Side-chain substitutions in a nanobody against regulatory protein Spx

The nanobody covers a patch of the alphaproteobacterial regulatory protein Spx made up of a helix, a neighbouring strand and nearby loops. This surface combines positively charged side chains with nonpolar ones and exposed backbone.

Target sequence: MIVVYGLKNCDSCRKALKWLAAEGLTARLVDVRAEPPTRETVAAWCRAVGWETLLNRRGTTWRGLDDAAKAEVDESRAIDLIVAHPALMKRPLIENGGRVTVGFDARVQASLGH

Starting nanobody: ELQLVESGGGLVQAGGSLTVSCAASGSTSSIYDMGWSRQAPGKERELVAEIVFDGGLNYADTVKGRFTISRDNAKNTLYLQMNSLKPEDTAMYYCAAYTFDSRTPIFQLYWGQGTQVTVSG

The predicted pose of the binder on its target:
């Protein structure tokens, strides 16, 4: 079972889900605002892909944080930020068996097509 | 279970207009995105137009300004108004719907059987 974590209204999440369906791969969508991930889940994702890969520091949610929240981010702080603000998680995050990827480029597509 | 039935295809002269329709039945409340794709002989199926979850519209570059997608939610019917038709628009036109339901959160694709559009001249 492939699981896509992201937002229903996210264009890259939509593209990933449509590509998976067109390839005949069954995928489950989890909207992280509707079903926020636990701290334990986010920590596991950070171990798999790295917190710098997972934390979105380019969006409006990031820009809306006060300066103290954005200062000297480490793994523990990144996890806390994503738990408090699921939109800070880069999307899509895709679980395929035991493997976790972030984004939906050609490399990720190749890894899912098998 | 979602079923999609297309209609309205036919033969039309170049420069003409045609509207195709897609009637959806069954689990219509689970529809996430809905749209039209087409397949010409010897070619891969390509997306033509779609209405996405939040009501946004997407069109293939080859049909922008000529085709209009719309949906009547009360009738669960998707429309594609095709104007300024060209011989290159000749294809089987398929209705597609992606479904998602929070109770069974499997993202799934359904296709209709298609309706033929042939543009002559």

All structures and effects described here are model predictions, untested by experiment. Residues are numbered sequentially along each chain, not by an antibody scheme.

At the start, the binder's Asp33 in CDR1 and Glu50 in CDR2 form salt bridges with Lys18 on the target helix, while CDR3 lies against both helix and strand. Each design is made from, and compared with, the best so far, called the working design.

Leu109Phe replaces a CDR3 leucine that rests against Ala21 of the target helix. Predicted affinity falls, and leucine stays. The model cannot place this variant reliably, though one possibility is that the ring is too bulky for the site.

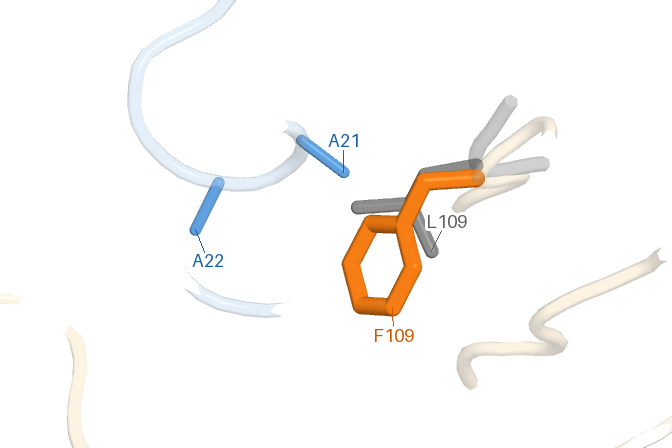
Leu109Phe near target Ala21 and Ala22, with the old side chain in gray, the new one in orange and target residues in blue. Dashes in these pictures mark polar contacts in a single prediction; the discussion ignores those that don't recur across predictions.

Phe107Trp enlarges a CDR3 residue that contacts target Leu17 and Lys18 and shares a backbone hydrogen bond with Ala27. The design is predicted to bind more weakly and is set aside. No dependable bound structure emerges; the indole may fit poorly between helix and strand.

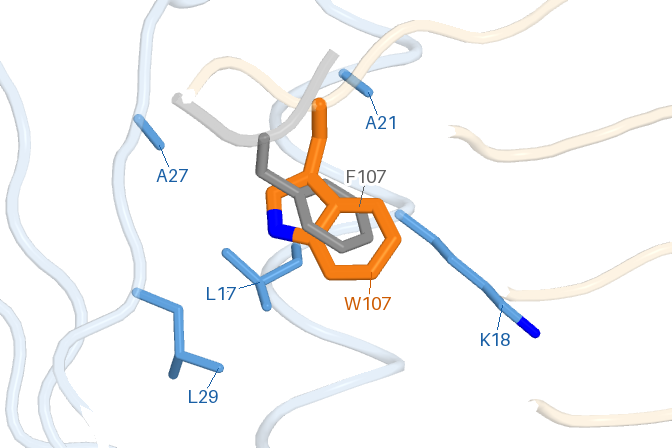
Phe107Trp with target Leu17, Lys18, Ala21, Ala27 and Leu29.

Pro105Trp alters the CDR3 residue that lies against target Arg28 and pairs its backbone with that of Leu29. By the model, this variant is less likely to bind, so proline remains. Its placement on Spx is uncertain, leaving no contacts to explain the loss.

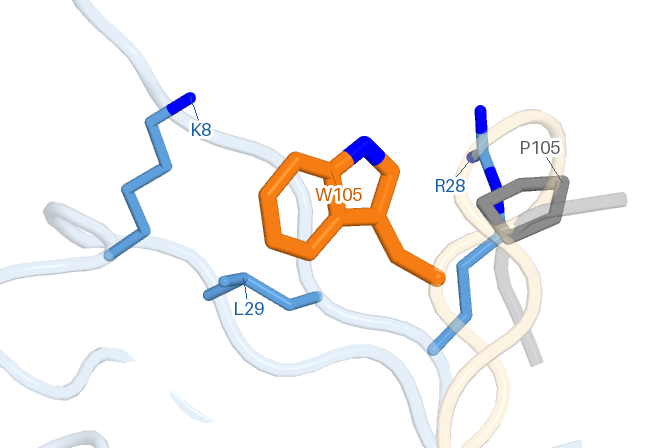
Pro105Trp with target Lys8, Arg28 and Leu29.

Pro105Gln puts a polar side chain at the same site beside target Arg28 and Leu29. Predicted affinity rises, and this becomes the working design. Glutamine preserves the packing and backbone pairing while adding hydrogen bonds to target Arg28 and Glu35. Its amide can both accept and donate such bonds, which probably suits these oppositely charged neighbours.

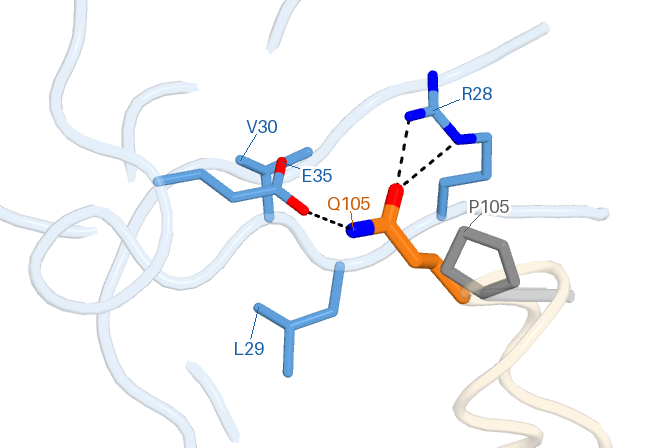
Pro105Gln with target Arg28, Leu29, Val30 and Glu35.

Tyr98Phe and Gln105Leu come together in CDR3, where the tyrosine leans on target Lys18 and Ala21 and the glutamine bonds to Arg28 and Glu35. Predicted affinity decreases sharply, and neither is kept. There is no trustworthy model of the complex. Each substitution removes a hydrogen-bonding group, but their effects cannot be separated.

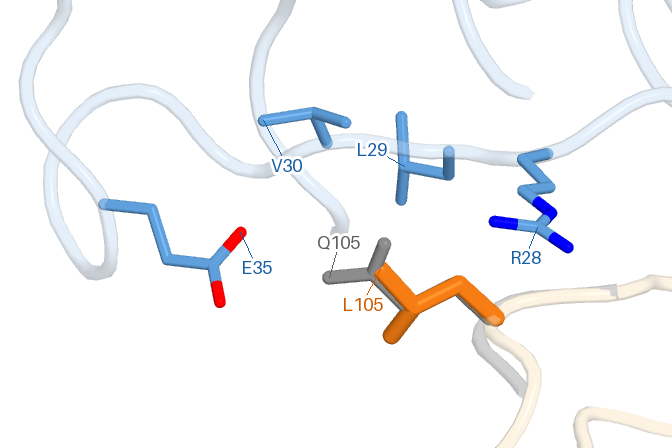
Gln105Leu with target Arg28, Leu29, Val30 and Glu35.

Phe100Tyr adds a hydroxyl to a CDR3 ring that sits against target Lys8 and Leu29. The variant is predicted to bind more tightly, and Tyr100 joins Gln105 in the working design. The packing persists, and a new hydrogen bond to the backbone of target Leu29 plausibly supplies the gain.

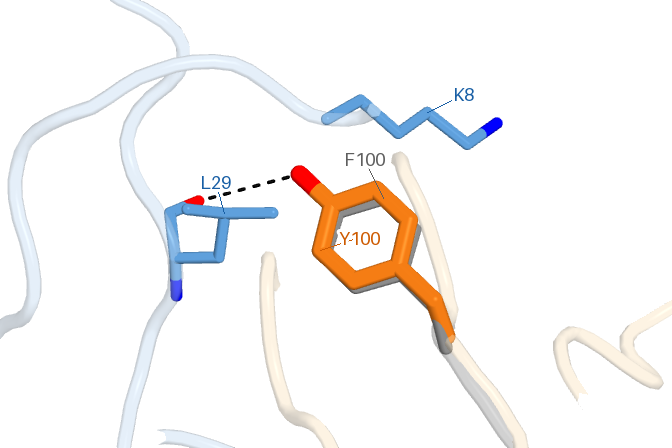
Phe100Tyr with target Lys8 and Leu29.

Phe107Met swaps the ring beside target Leu17 and Lys18 for a flexible chain. Predicted affinity falls steeply, so phenylalanine is retained. Methionine reaches only Leu17, and the backbone bond to target Ala27 disappears. In this background, the ring may help hold CDR3 against the strand.

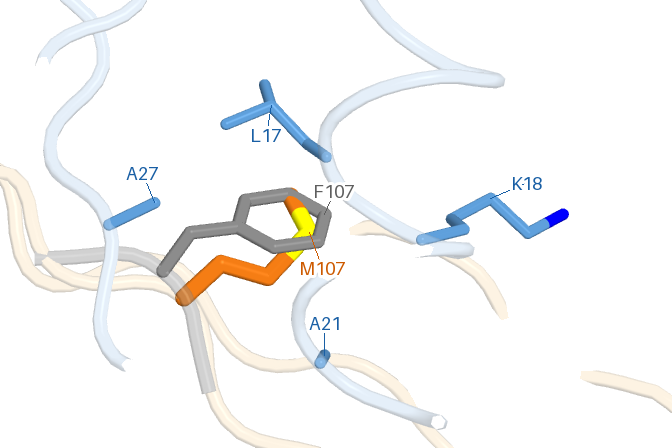
Phe107Met with target Leu17, Lys18, Ala21 and Ala27.

Phe53Asn removes a CDR2 ring that touches the target's loop residues Lys8 and Asn9. Predicted affinity is about the same, and the working design stands. Asparagine makes no lasting contact with Spx, which suggests that the ring's packing contributes little.

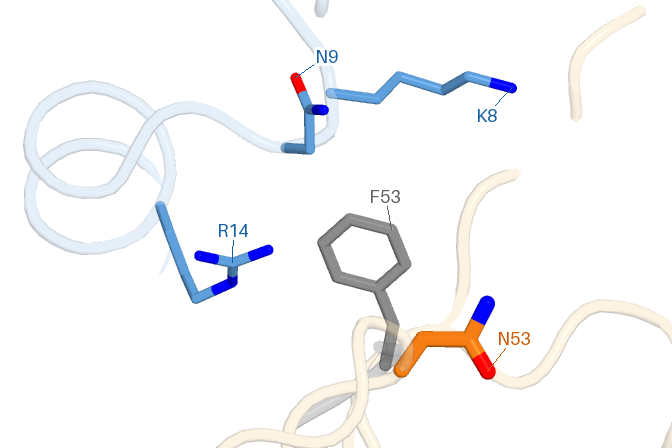
Phe53Asn with target Lys8, Asn9 and Arg14.

Asp33Gly deletes the CDR1 carboxylate paired with target Lys18. The model rates this design less likely to bind, and aspartate stays. The salt bridge is gone, and binder Tyr32 loses its hold on target Arg14 and the Lys8 backbone. A new bridge from binder Glu50 to Arg14 apparently cannot compensate; glycine may also loosen the loop.

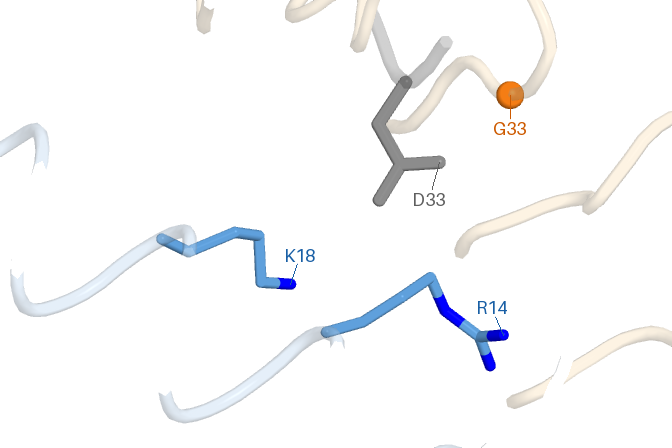
Asp33Gly with target Arg14 and Lys18.

Leu109Val shortens the side chain next to target Ala21. There is little change in predicted affinity, and leucine is carried forward. Valine still reaches Ala21, so a smaller aliphatic group seems sufficient.

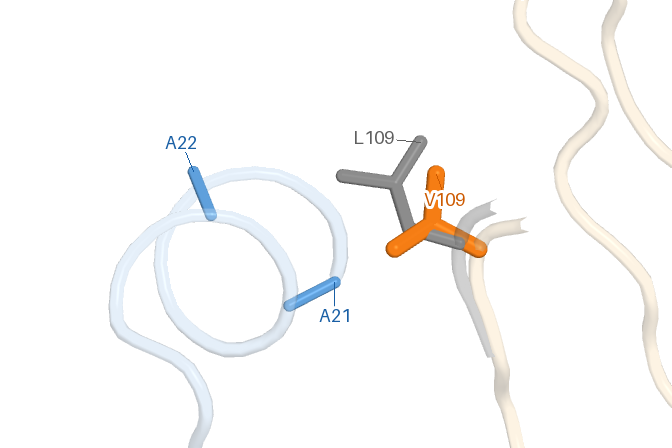
Leu109Val with target Ala21 and Ala22.

Val52Ile and Tyr100Leu change a CDR2 valine touching target Arg14 and the CDR3 tyrosine touching Lys8 and Leu29. Predicted affinity increases, and both enter the working design. Each new residue keeps its predecessor's packing partners. The tyrosine's hydrogen bond is lost, while binder Glu50 gains a salt bridge with Arg14. Better nonpolar fit or the added charge pairing could be responsible, but neither substitution can be credited alone.

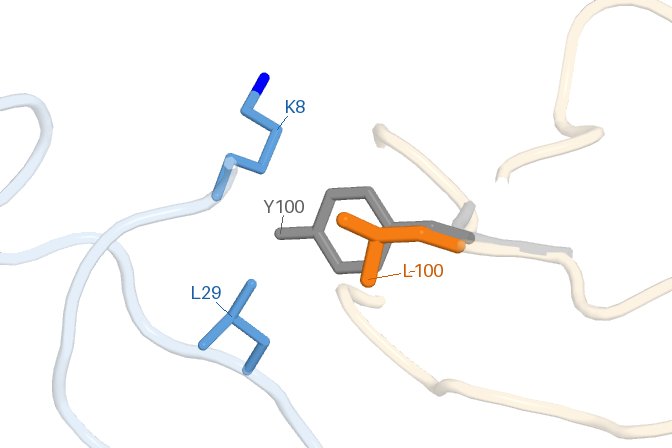
Tyr100Leu with target Lys8 and Leu29.

Asp33Trp replaces an aspartate that now forms salt bridges with target Arg14 and Lys18. The design is predicted to bind far more weakly and is dropped. The model settles on no clear binding arrangement. Losing the negative charge is a likely cause, as with glycine, perhaps compounded by crowding.

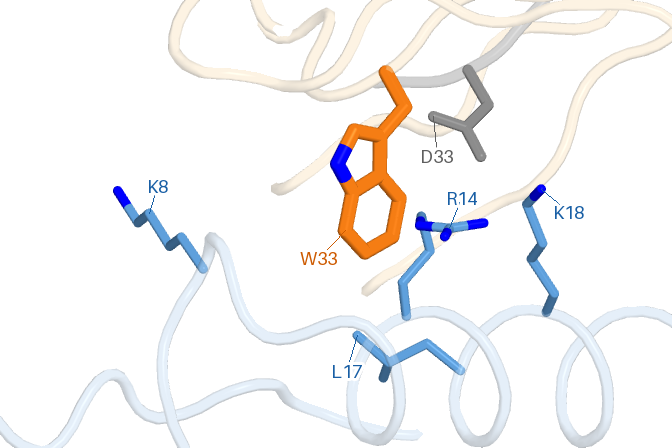
Asp33Trp with target Lys8, Arg14, Leu17 and Lys18.

Gly56Ser adds a small side chain at a CDR2 position with no consistent target contact. Predicted affinity holds roughly level, and glycine is kept. Serine does not engage Spx either, which probably explains the indifference.

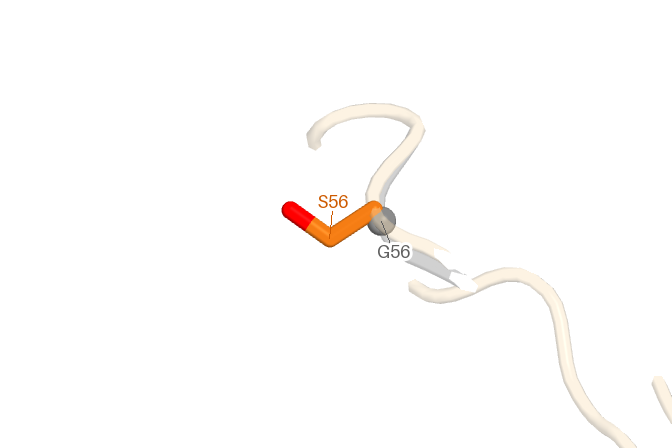
Gly56Ser, with no target residue near enough to be drawn.

Phe107Tyr places a hydroxyl on the ring that now contacts target Leu17, Lys18 and Ala21. A large decrease in predicted affinity follows, and the substitution is rejected. Tyrosine keeps those contacts and the backbone bond to Ala27. Elsewhere, binder Tyr32 shifts its packing from target Arg14 to Lys8, binder Glu50 loses Arg14, and binder Tyr98 leaves Ala21. Accommodating a polar group in a largely nonpolar site may displace the wider interface.

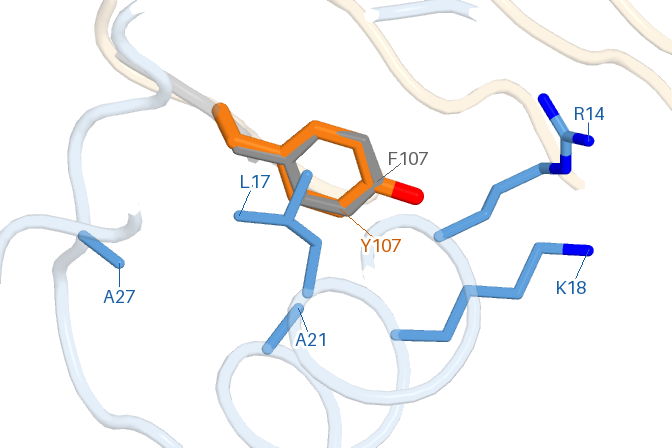
Phe107Tyr with target Arg14, Leu17, Lys18, Ala21 and Ala27.

Tyr98Ile exchanges the ring lying on target Lys18 and Ala21 for a shorter, branched side chain. By the model, the result is much less likely to bind, so tyrosine remains. Isoleucine touches only Lys18. Binder Gln105 loses its hydrogen bonds to target Arg28 and Glu35, and binder Phe107 trades Lys18 for Leu29, suggesting that the tyrosine helps position the rest of CDR3.

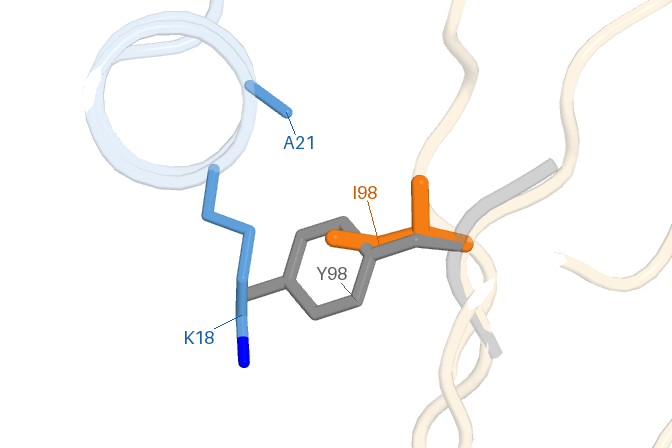
Tyr98Ile with target Lys18 and Ala21.

Gln105Leu and Phe107Met jointly replace the amide bonded to target Arg28 and Glu35 and the ring against Leu17, Lys18 and Ala21. Predicted affinity is essentially unchanged, and the pair is not adopted. Leu105 packs against target Leu29 and keeps the backbone pairing, while Met107 touches Leu17 and Lys18 without bonding to Ala27. Binder Leu100 loses Leu29, but binder Ile106 and Leu109 gain target Arg28 and Ala22, respectively. This repacking may offset the losses, although the contacts do not fully explain why methionine is tolerated here.

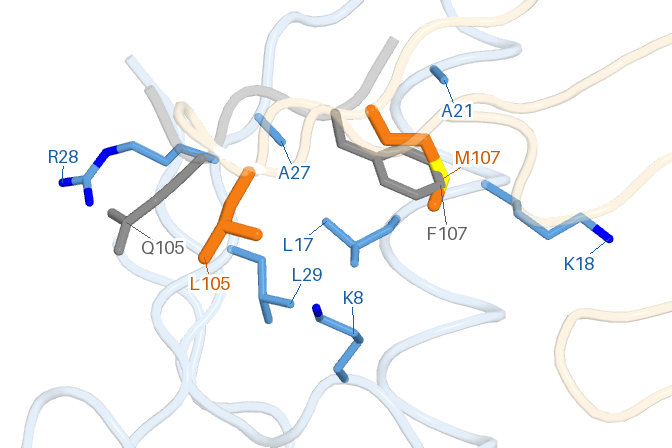
Gln105Leu and Phe107Met with target residues including Leu17, Lys18, Ala27, Arg28 and Leu29.

Glu50Tyr replaces the CDR2 carboxylate that bridges to target Arg14 and Lys18. Predicted affinity decreases, and glutamate is retained. Tyrosine only grazes Lys18, and binder Tyr98 loses target Ala21, though binder Tyr32 gains a hydrogen bond to Arg14. A neutral ring seems a poor replacement for an acid facing this basic helix.

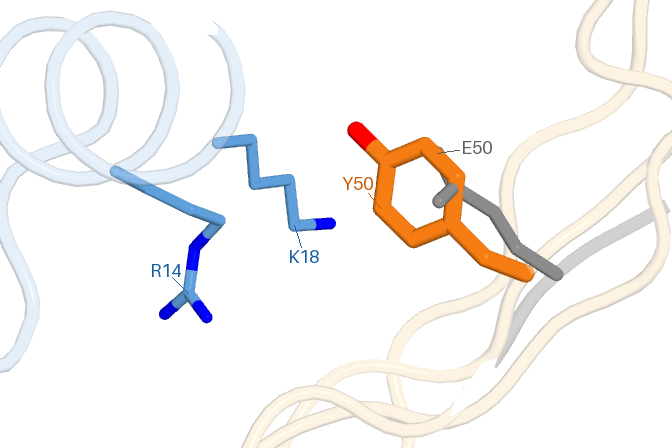
Glu50Tyr with target Arg14 and Lys18.

Thr104Glu and Gln105Leu alter a CDR3 threonine that just brushes target Arg28 and the glutamine bonded to Arg28 and Glu35. The variant is predicted to bind much more weakly and is discarded. Glu104 stays at the fringe of Arg28 without forming a salt bridge. Leu105 packs and pairs with target Leu29 but lacks the amide's hydrogen bonds. Their loss may contribute, yet leucine is tolerated alongside Met107, so the cause is unresolved.

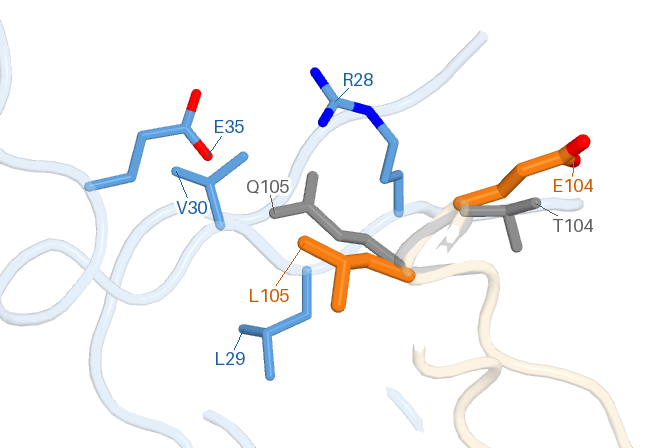
Thr104Glu and Gln105Leu with target Arg28, Leu29, Val30 and Glu35.

The best design overall carries Val52Ile, Phe100Leu and Pro105Gln relative to the starting nanobody, and is predicted to bind far more tightly, with a confidently modelled interface.

Final sequence: ELQLVESGGGLVQAGGSLTVSCAASGSTSSIYDMGWSRQAPGKERELVAEIIFDGGLNYADTVKGRFTISRDNAKNTLYLQMNSLKPEDTAMYYCAAYTLDSRTQIFQLYWGQGTQVTVSG

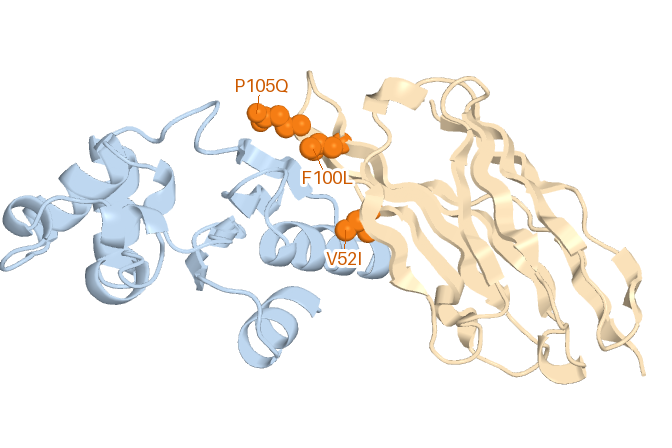
The final complex, with Spx in pale blue, the nanobody in pale orange and side chains that differ from the start as orange spheres.

Against this target, the predictions favor acidic residues at binder positions 33 and 50, facing Arg14 and Lys18 of the helix. They favor binder Tyr98 and Phe107 over the nonpolar surface of target Leu17, Ala21 and the Lys18 stem, with the CDR3 backbone paired to target Ala27 and Leu29. At binder position 105, glutamine suits target Arg28 and Glu35. Aliphatic side chains at binder positions 52 and 100 are favored as a pair, isoleucine against target Arg14 and leucine against Lys8 and Leu29.

The model tolerates Asn53, Ser56 or Val109 in the binder without a clear gain. It disfavors removing either acid, shortening Tyr98 to isoleucine, and introducing tryptophan at 105 or 107, tyrosine at 107 or phenylalanine at 109. Leu105 and Met107 maintain predicted affinity only in the design that combines them, so their effects need to be judged in the context of the surrounding loop.